Side-chain changes in a nanobody directed at YbhB and YbcL

A surface that mixes acidic, basic and greasy side chains poses a problem for a binder, which must cover the nonpolar parts without stranding charges that were well solvated before. The chosen site on YbhB and YbcL, from Gammaproteobacteria, is such a surface, built from helices and loops. The binder was a 123-residue nanobody (VHH). All structures and effects on binding described here are computed estimates, and none was measured.

Target sequence: MAKIQIIVGTVEGTAWKAAQSAAVIMEKLGHQAEVNEETTPQDLLRDSNEILLVCCSTTGNGEIPRNIYPVYSALDNEVLDLSGRRYGVIALGDRGYPRFAHAGLLLEDAFYRSGARRIGDILTIDAQVEDRPHFAAAIWAKDWVNDIGHELH

Starting nanobody sequence: QVQLVETGGGLVQAGGSLRLSCVASGGFSSLKSMGWFRQAPGKERDFVAGINLEKGAAYYQDSVKGRFTISRDNAKNTVYLQMNSLKPEDTAVYYCKARPKRPPGSRDPDDVWGRGTLVTVSS

The predicted pose of the binder on its target:
């Protein structure tokens, strides 16, 4: 049984809905999953046993949503030390805009540079071809939580 | 290059205080941040506190927030961990860690660890 904190960056709620759908499937599979909509940098450190899952949309300018920017800033400046921590990434974007899914990719790099190690591949979700991003996130989360099981044993 | 030497560990009663020191040989100029990790018997090494050496921003694991304070003395190239209201569950080997500044574009951490100092909190 894994304990997961899902860190959400969103402007219009799409990443939140994707995060909730991922949480539901992971809980059905016997894991603890909490969606944190107002994540502070300190929240990443609240419990060292948590595995971190970033679920982040990208603004029209390719930037990180305002609500998760303090977390990105702390990681990008390497103030937080996440050595020994594990994470996953769901990066939402729209290929009709420049810098597809860029916010999620920036967060992924910041987590890695802060000492954390990713489990599994980055999921990118393209609003141009995926009209139900929350279903895509849930399907991916089912597979991703299996990767957690292999990595942790 | 940079070497880290921890001091200040020891035996203390619950409710007591200790101050750990970590001296960074070669100084802070090549370092981005420093911090403390601890390892209790039979457990993995856990983050305790960290400080950005340029900006002074500090972060803490929730279990120690409000009881522990990380600080720095740039003139002595030393980072401190003031530990107050100590509990038996704080018993661990405490390791100092430094994160060097990285070349642009580098992803791989090049972290440096101290040898550790034992803190024992008796009931």
């Amino acid at each position: 049984m894994a304990k997961i904190q899902i860190i959400v960056g969103t402007v219009e709620g799409t990443a939140w809905k994707a995060a909730q759908s991922a949480a539901v499937i992971m809980e059905k599979l016997g894991h603890q999953a909490e969606v944190n909509e107002e994540t502070t940098p300190q929240d990443l450190l609240r419990d060292s046993n948590e595995i971190l899952l970033v679920c982040c949309s990208t603004t029209g300018n390719g930037e990180i949503p305002r609500n998760i920017y303090p977390v990105y800033s702390a990681l990008d400046n390497e103030v937080l030390d996440l050595s020994g921590r594990r994470y996953g990434v769901i990066a939402l974007g729209d290929r009709g805009y420049p810098r597809f899914a860029h916010a999620g990719l920036l967060l992924e790099d910041a987590f890695y540079r802060s000492g954390a190690r990713r489990i599994g591949d980055i999921l990118t979700i393209d609003a141009q071809v995926e009209d139900r991003p929350h279903f895509a996130a849930a399907i991916w989360a089912k597979d991703w939580v299996n990767d957690i099981g292999h990595e942790l044993h | 290059q940079v070497q880290l030497v921890e001091t200040g560990g020891g035996l203390v009663q619950a409710g007591g205080s200790l101050r750990l020191s970590c001296v960074a040989s070669g100084g802070f100029s090549s370092l981005k941040s420093m911090g403390w990790f601890r390892q209790a018997p039979g457990k993995e090494r856990d983050f305790v506190a960290g400080i950005n050496l340029e900006k002074g921003a500090a972060y803490y694991q929730d279990s120690v927030k409000g009881r522990f304070t990380i600080s720095r003395d740039n003139a002595k190239n030393t980072v401190y961990l003031q530990m107050n209201s100590l509990k038996p569950e704080d018993t661990a080997v405490y390791y100092c860690k430094a994160r060097p500044k990285r070349p642009p574009g580098s992803r791989d951490p090049d972290d440096v660890w101290g040898r550790g100092t034992l803190v024992t909190v008796s009931s």

Residues are numbered sequentially along each chain, not by an antibody scheme. Each design made one change to the working design, the best found up to that point, and was compared with it. In the starting model, the nanobody's framework and CDR2 lay against target L45, V79, L80 and D81, while CDR3 reached across target E78, D81 and the helix bearing E108, D109 and Y112.

The first design carried R107->L in CDR3, and predicted binding was much weaker. The arginine had formed salt bridges with target E108 and D109 and rested against Y112, although it also lay near the like-charged target R118. With leucine, no reliable bound arrangement emerged. Leucine could in principle cover a tyrosine ring but offers nothing to carboxylates, so the lost charge pairing was the likely cause.

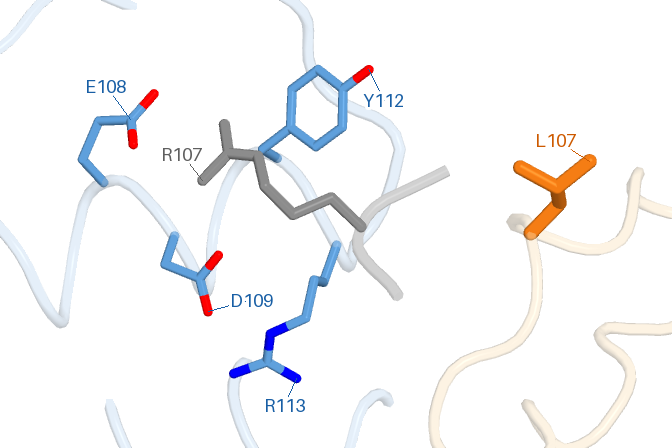
R107->L laid onto the earlier pose beside target E108, D109, Y112 and R113, with the old side chain in gray, the new one in orange and target residues in blue. In every panel, a dashed line is a polar contact in that particular model; a bond that most other predictions lack is treated as absent in the text.

S106->G, also in CDR3, was predicted to be severely damaging. The serine had only grazed target R113, yet the variant could not be placed on the target with confidence. So slight a contact does not explain the loss. Glycine widens the range of backbone conformations and may have loosened the loop just before nanobody R107.

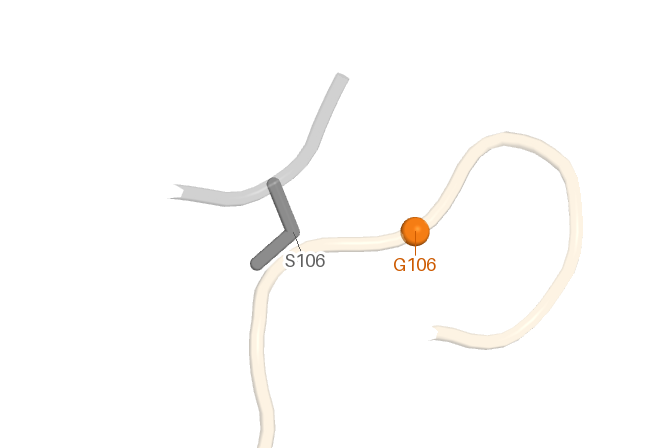
S106->G laid onto the earlier pose, with no target residue close enough to be drawn.

With K97->Q at the base of CDR3, predicted binding was greatly reduced. The lysine had lain against target D81, formed a salt bridge with it and hydrogen-bonded to target S83. The glutamine variant had no dependable pose. Glutamine can still donate hydrogen bonds, but it is shorter and neutral, which suggests that this target loop needed the charge or reach of lysine.

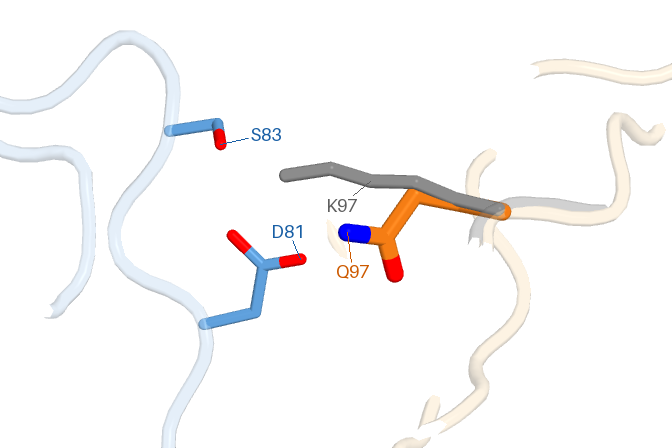
K97->Q laid onto the earlier pose beside target D81 and S83.

R99->G in CDR3 made predicted binding weaker. The arginine had leaned on target S114, and without it the placement of the nanobody became uncertain. Glycine both removes a long, charged side chain and frees the backbone, and either effect could have contributed.

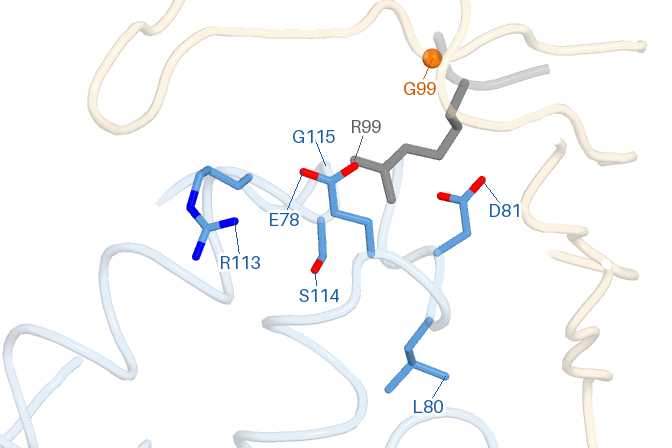
R99->G with target E78, L80, D81, R113, S114 and G115.

N52->S in CDR2 made predicted binding stronger, and this became the working design. Both asparagine and serine sat against target V79, so the contacts did not account for the gain. A smaller polar group may simply have been easier to accommodate beside a valine, which has no side-chain hydrogen bonds to offer an amide.

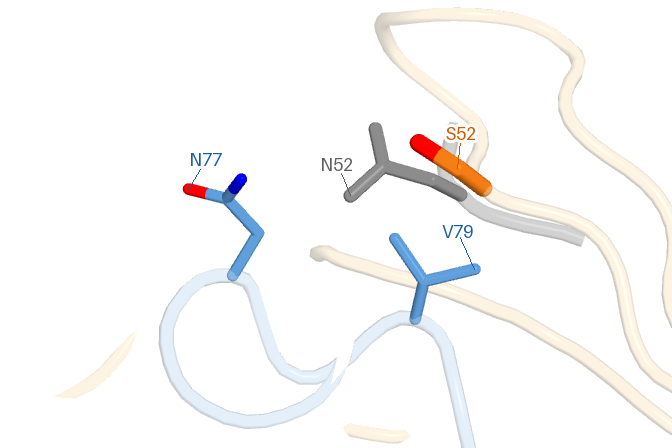
N52->S with target N77 and V79.

R107->L was then tried on the new working design, and predicted binding was again far weaker. The arginine's salt bridges to target E108 and D109 and its contact with Y112 gave way to a complex with no well-defined pose. The serine in CDR2 evidently could not compensate for this loss in CDR3.

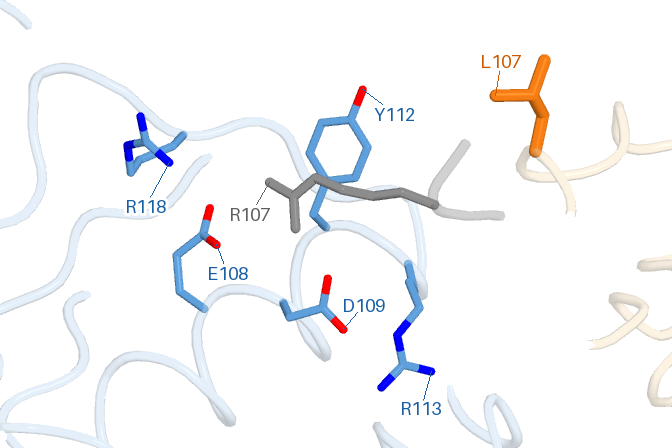
R107->L laid onto the earlier pose beside target E108, D109, Y112, R113 and R118.

K55->E in CDR2 was predicted to be advantageous and was carried forward with S52. The lysine had only brushed target N77, and the glutamate made no lasting contact. Elsewhere, nanobody D62 gained a backbone-to-backbone hydrogen bond with target R46, nanobody R102 settled against target E78, and nanobody R107 no longer lay close to target R118. Contacts of nanobody F47 with target D81 and of nanobody Y59 with target V79 were lost. The benefit therefore appeared indirect, perhaps a small adjustment in how the whole domain sat.

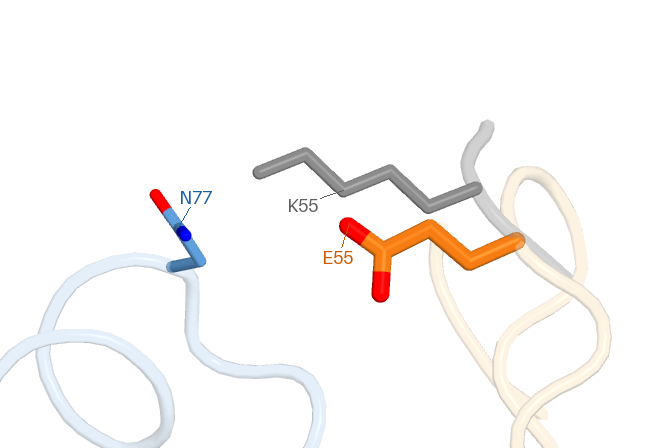
K55->E with target N77.

For R107->T in CDR3, predicted binding was sharply reduced. Threonine still touched target Y112 and also met R113, but the salt bridges to target E108 and D109 were gone. Nanobody D108 also lost its hydrogen bond to Y112, and nanobody R102 lost its packing against target E78. Contact with the tyrosine was thus not enough. Taken with the leucine results, this pointed to a need for a long, positive side chain facing the acidic pair.

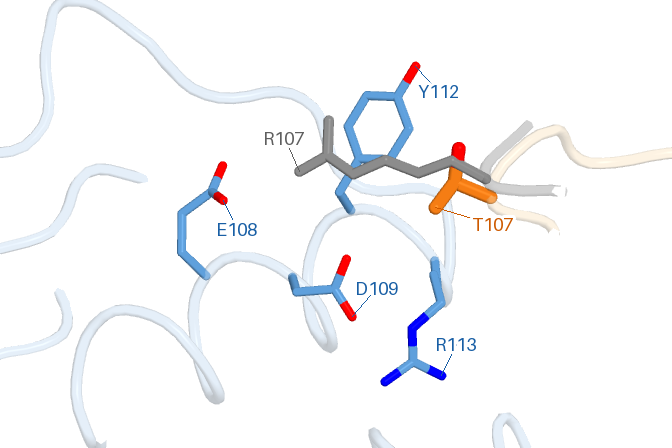
R107->T with target E108, D109, Y112 and R113.

P109->E in CDR3 was predicted to be highly damaging. The proline had been at the fringe of target R113 and R117, whereas glutamate lay against R117 and formed a salt bridge with it. At the same time, the hydrogen bond from nanobody D108 to target Y112 and the packing of nanobody R102 on target E78 disappeared. Proline restricts the backbone, and its role in shaping CDR3 was probably worth more than the new ion pair.

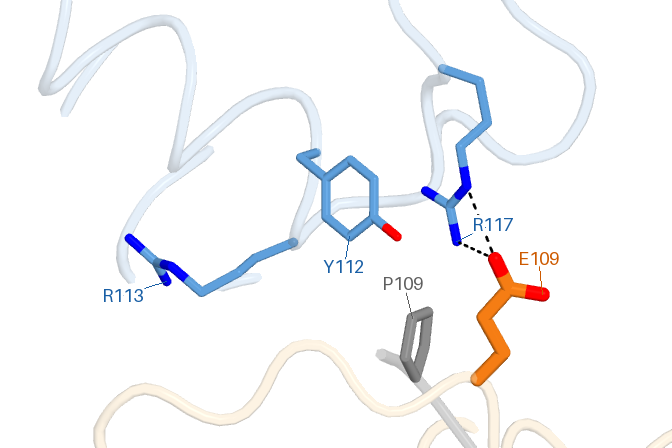
P109->E with target Y112, R113 and R117.

S33->D in CDR1 left predicted binding much weaker. The serine had made only glancing contact with target E78 and V79, and the aspartate variant found no convincing position on the target. A carboxylate between a glutamate and a valine would plausibly face both repulsion and poor solvation.

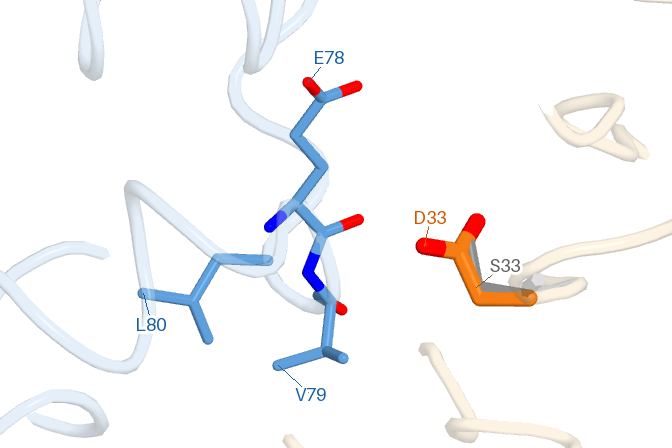
S33->D laid onto the earlier pose beside target E78, V79 and L80.

With K97->T in CDR3, predicted binding was reduced. Threonine made no persistent target contact, giving up the lysine's salt bridge to target D81 and hydrogen bond to S83. In CDR1, nanobody K32 and S33 gained hydrogen bonds to the target backbone at D76 and E78, respectively, but K32 came near the like-charged target R113. Nanobody F37, S52 and Y59 lost contacts with target S83, V79 and L45. As with glutamine, a shorter neutral residue seemed unable to stand in for lysine opposite D81.

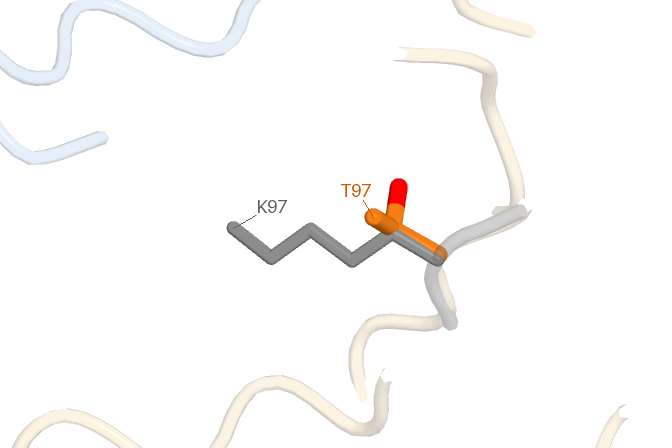
K97->T with the old binder laid onto the new pose and no target residue close enough to be drawn.

P100->R in CDR3 improved predicted binding and joined S52 and E55 in the working design. Neither proline nor arginine held a steady contact with the target. The neighboring nanobody R99, however, gained a salt bridge with target D81 and a hydrogen bond to S83. In exchange, nanobody R99 and R102 lost hydrogen bonds to the backbone of target R113, R102 came close to that residue's positive charge, and nanobody F37 left target S83. Replacing the proline may have let the loop turn R99 toward the aspartate, although the new positive charge could also have mattered.

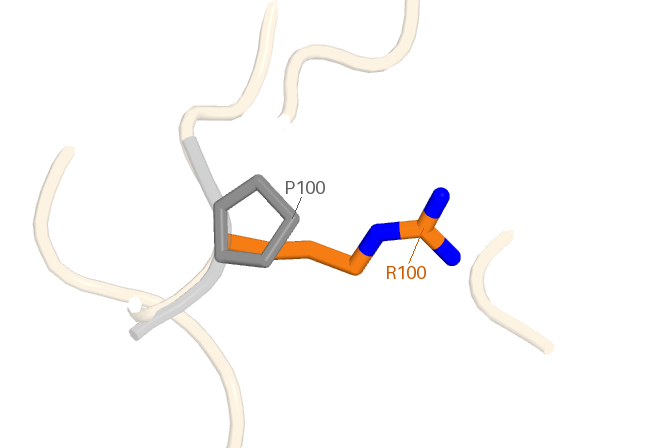
P100->R, with no target residue close enough to be drawn.

S52->G in CDR2 was predicted to be tolerated, with binding essentially unchanged, and the working design kept its serine. Contact with target V79 dwindled to a light touch, while nanobody Q61 gained hydrogen bonds to target S48 and the backbone of target D47. Since serine had outperformed asparagine and glycine did about as well, small size may have mattered more here than the hydroxyl.

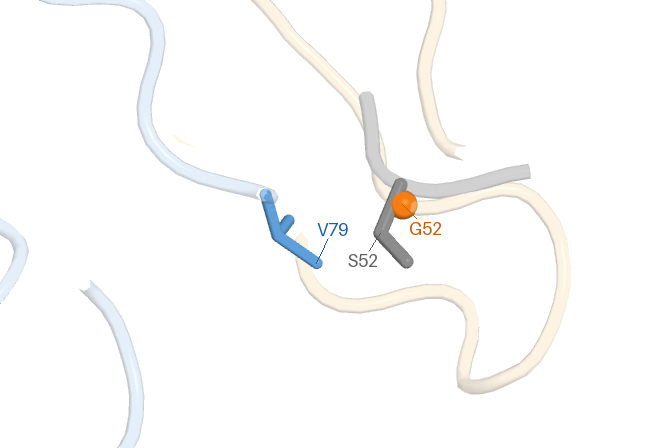
S52->G with target V79.

R99->F in CDR3 gave weaker predicted binding. By this stage the arginine was hydrogen-bonded to the target backbone at L80 and S114 and to S83, as well as paired with D81. Phenylalanine instead lay against target E78, and the nanobody shifted, losing the hydrogen bond from its D46 to target S48 and the contact of its S52 with target V79. An aromatic ring supplies bulk but neither charge nor hydrogen-bond donors. Together with the glycine result, this suggested that the polar end of arginine was what suited the position.

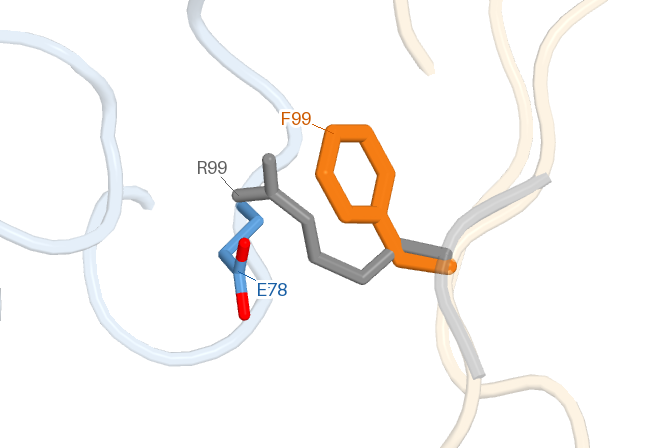
R99->F beside target E78, with the old binder laid onto the new pose.

Under P109->G in CDR3, predicted binding was greatly reduced. The proline now rested on target G115, and glycine kept no stable contact. Nanobody R99 lost its links to target D81 and S83 and returned to the backbone of target R113, while nanobody R107 approached the like-charged target R118. Effects this far along the loop, like those seen with glutamate, were consistent with proline holding CDR3 in shape.

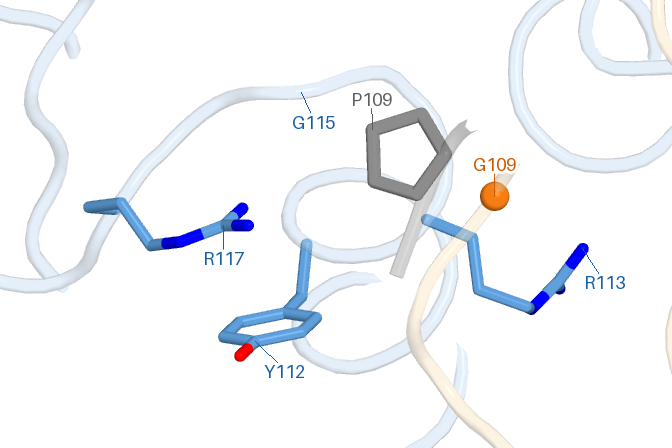
P109->G with target Y112, R113, G115 and R117.

D111->N in CDR3 was predicted to be strongly damaging. The aspartate had lain close to target D81, an apparent repulsion that asparagine removed while only skimming target S83. However, nanobody R99 lost its packing against D81, and nanobody D108 lost a salt bridge with target R117. The aspartate may have helped organize the basic side chains of its own loop, though the contacts with the target did not establish this.

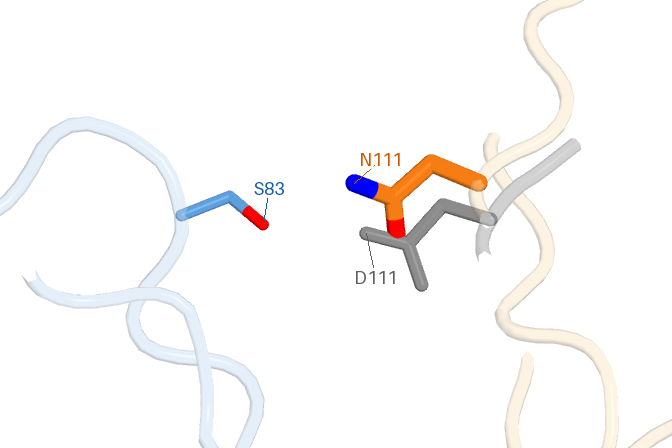
D111->N with target S83.

Y59->E in CDR2 made predicted binding far weaker. The tyrosine had covered target P41, Q42, L45 and L80. Glutamate hydrogen-bonded to Q42 and touched target P41, A74, V79 and L80, but no longer reached L45. The hydrogen bond from nanobody D46 to target S48 and the contact of nanobody S52 with target V79 were also lost. Placing a carboxylate among mostly nonpolar residues probably carried a desolvation cost that the added hydrogen bond could not repay.

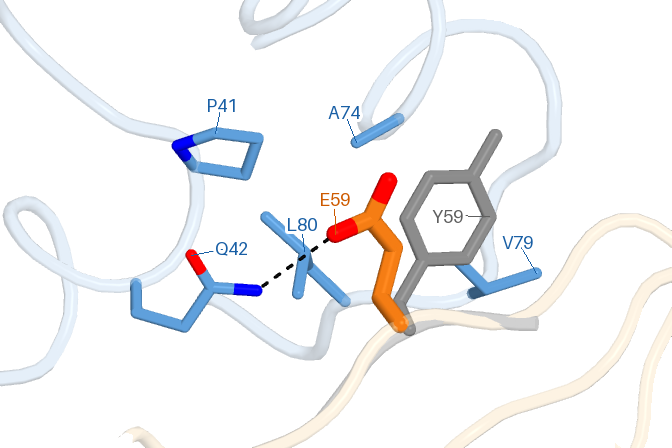
Y59->E beside target P41, Q42, A74, V79 and L80, with the old binder laid onto the new pose.

The best design overall was N52->S + K55->E + P100->R. Its predicted binding was much stronger than that of the starting nanobody, and its interface was modelled with confidence.

Final nanobody sequence: QVQLVETGGGLVQAGGSLRLSCVASGGFSSLKSMGWFRQAPGKERDFVAGISLEEGAAYYQDSVKGRFTISRDNAKNTVYLQMNSLKPEDTAVYYCKARRKRPPGSRDPDDVWGRGTLVTVSS

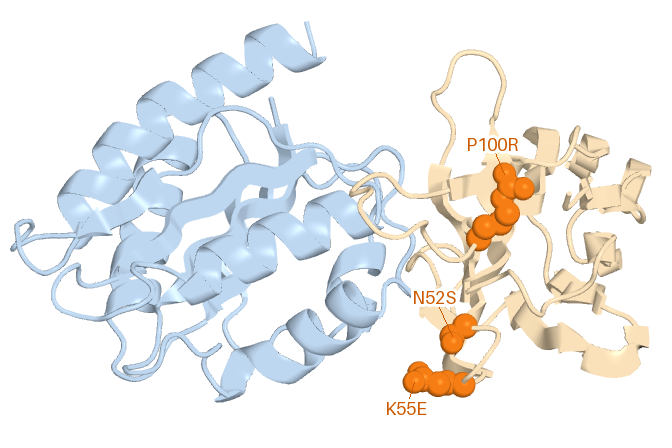
The final complex, with the target in pale blue, the nanobody in pale orange and the side chains that differ from the start as orange spheres.

For this target, the predictions favor long, positive CDR3 side chains opposite the acidic patches: nanobody K97 and R99 at target D81 and S83, and nanobody R107 at target E108, D109 and Y112. They also favor tyrosine at nanobody position 59, over the largely nonpolar patch of target P41, L45 and L80, and a small residue at position 52 beside target V79. Nanobody R102 paired with target E78, nanobody D108 engaged target Y112 and R117, and framework residues lined the target's Q42 to S48 stretch, but these positions were not varied.

The predictions also favor keeping nanobody S106, P109 and D111, which may support the shape of CDR3, and adopting E55 and R100, which helped without steady target contact. They argue against neutral replacements at nanobody positions 97, 99 and 107, against acids at 33 and 59, and against glycine at 106 or 109. Adding a salt bridge or removing an apparent repulsion did not improve predicted binding where the neighboring CDR3 contacts were lost along the way.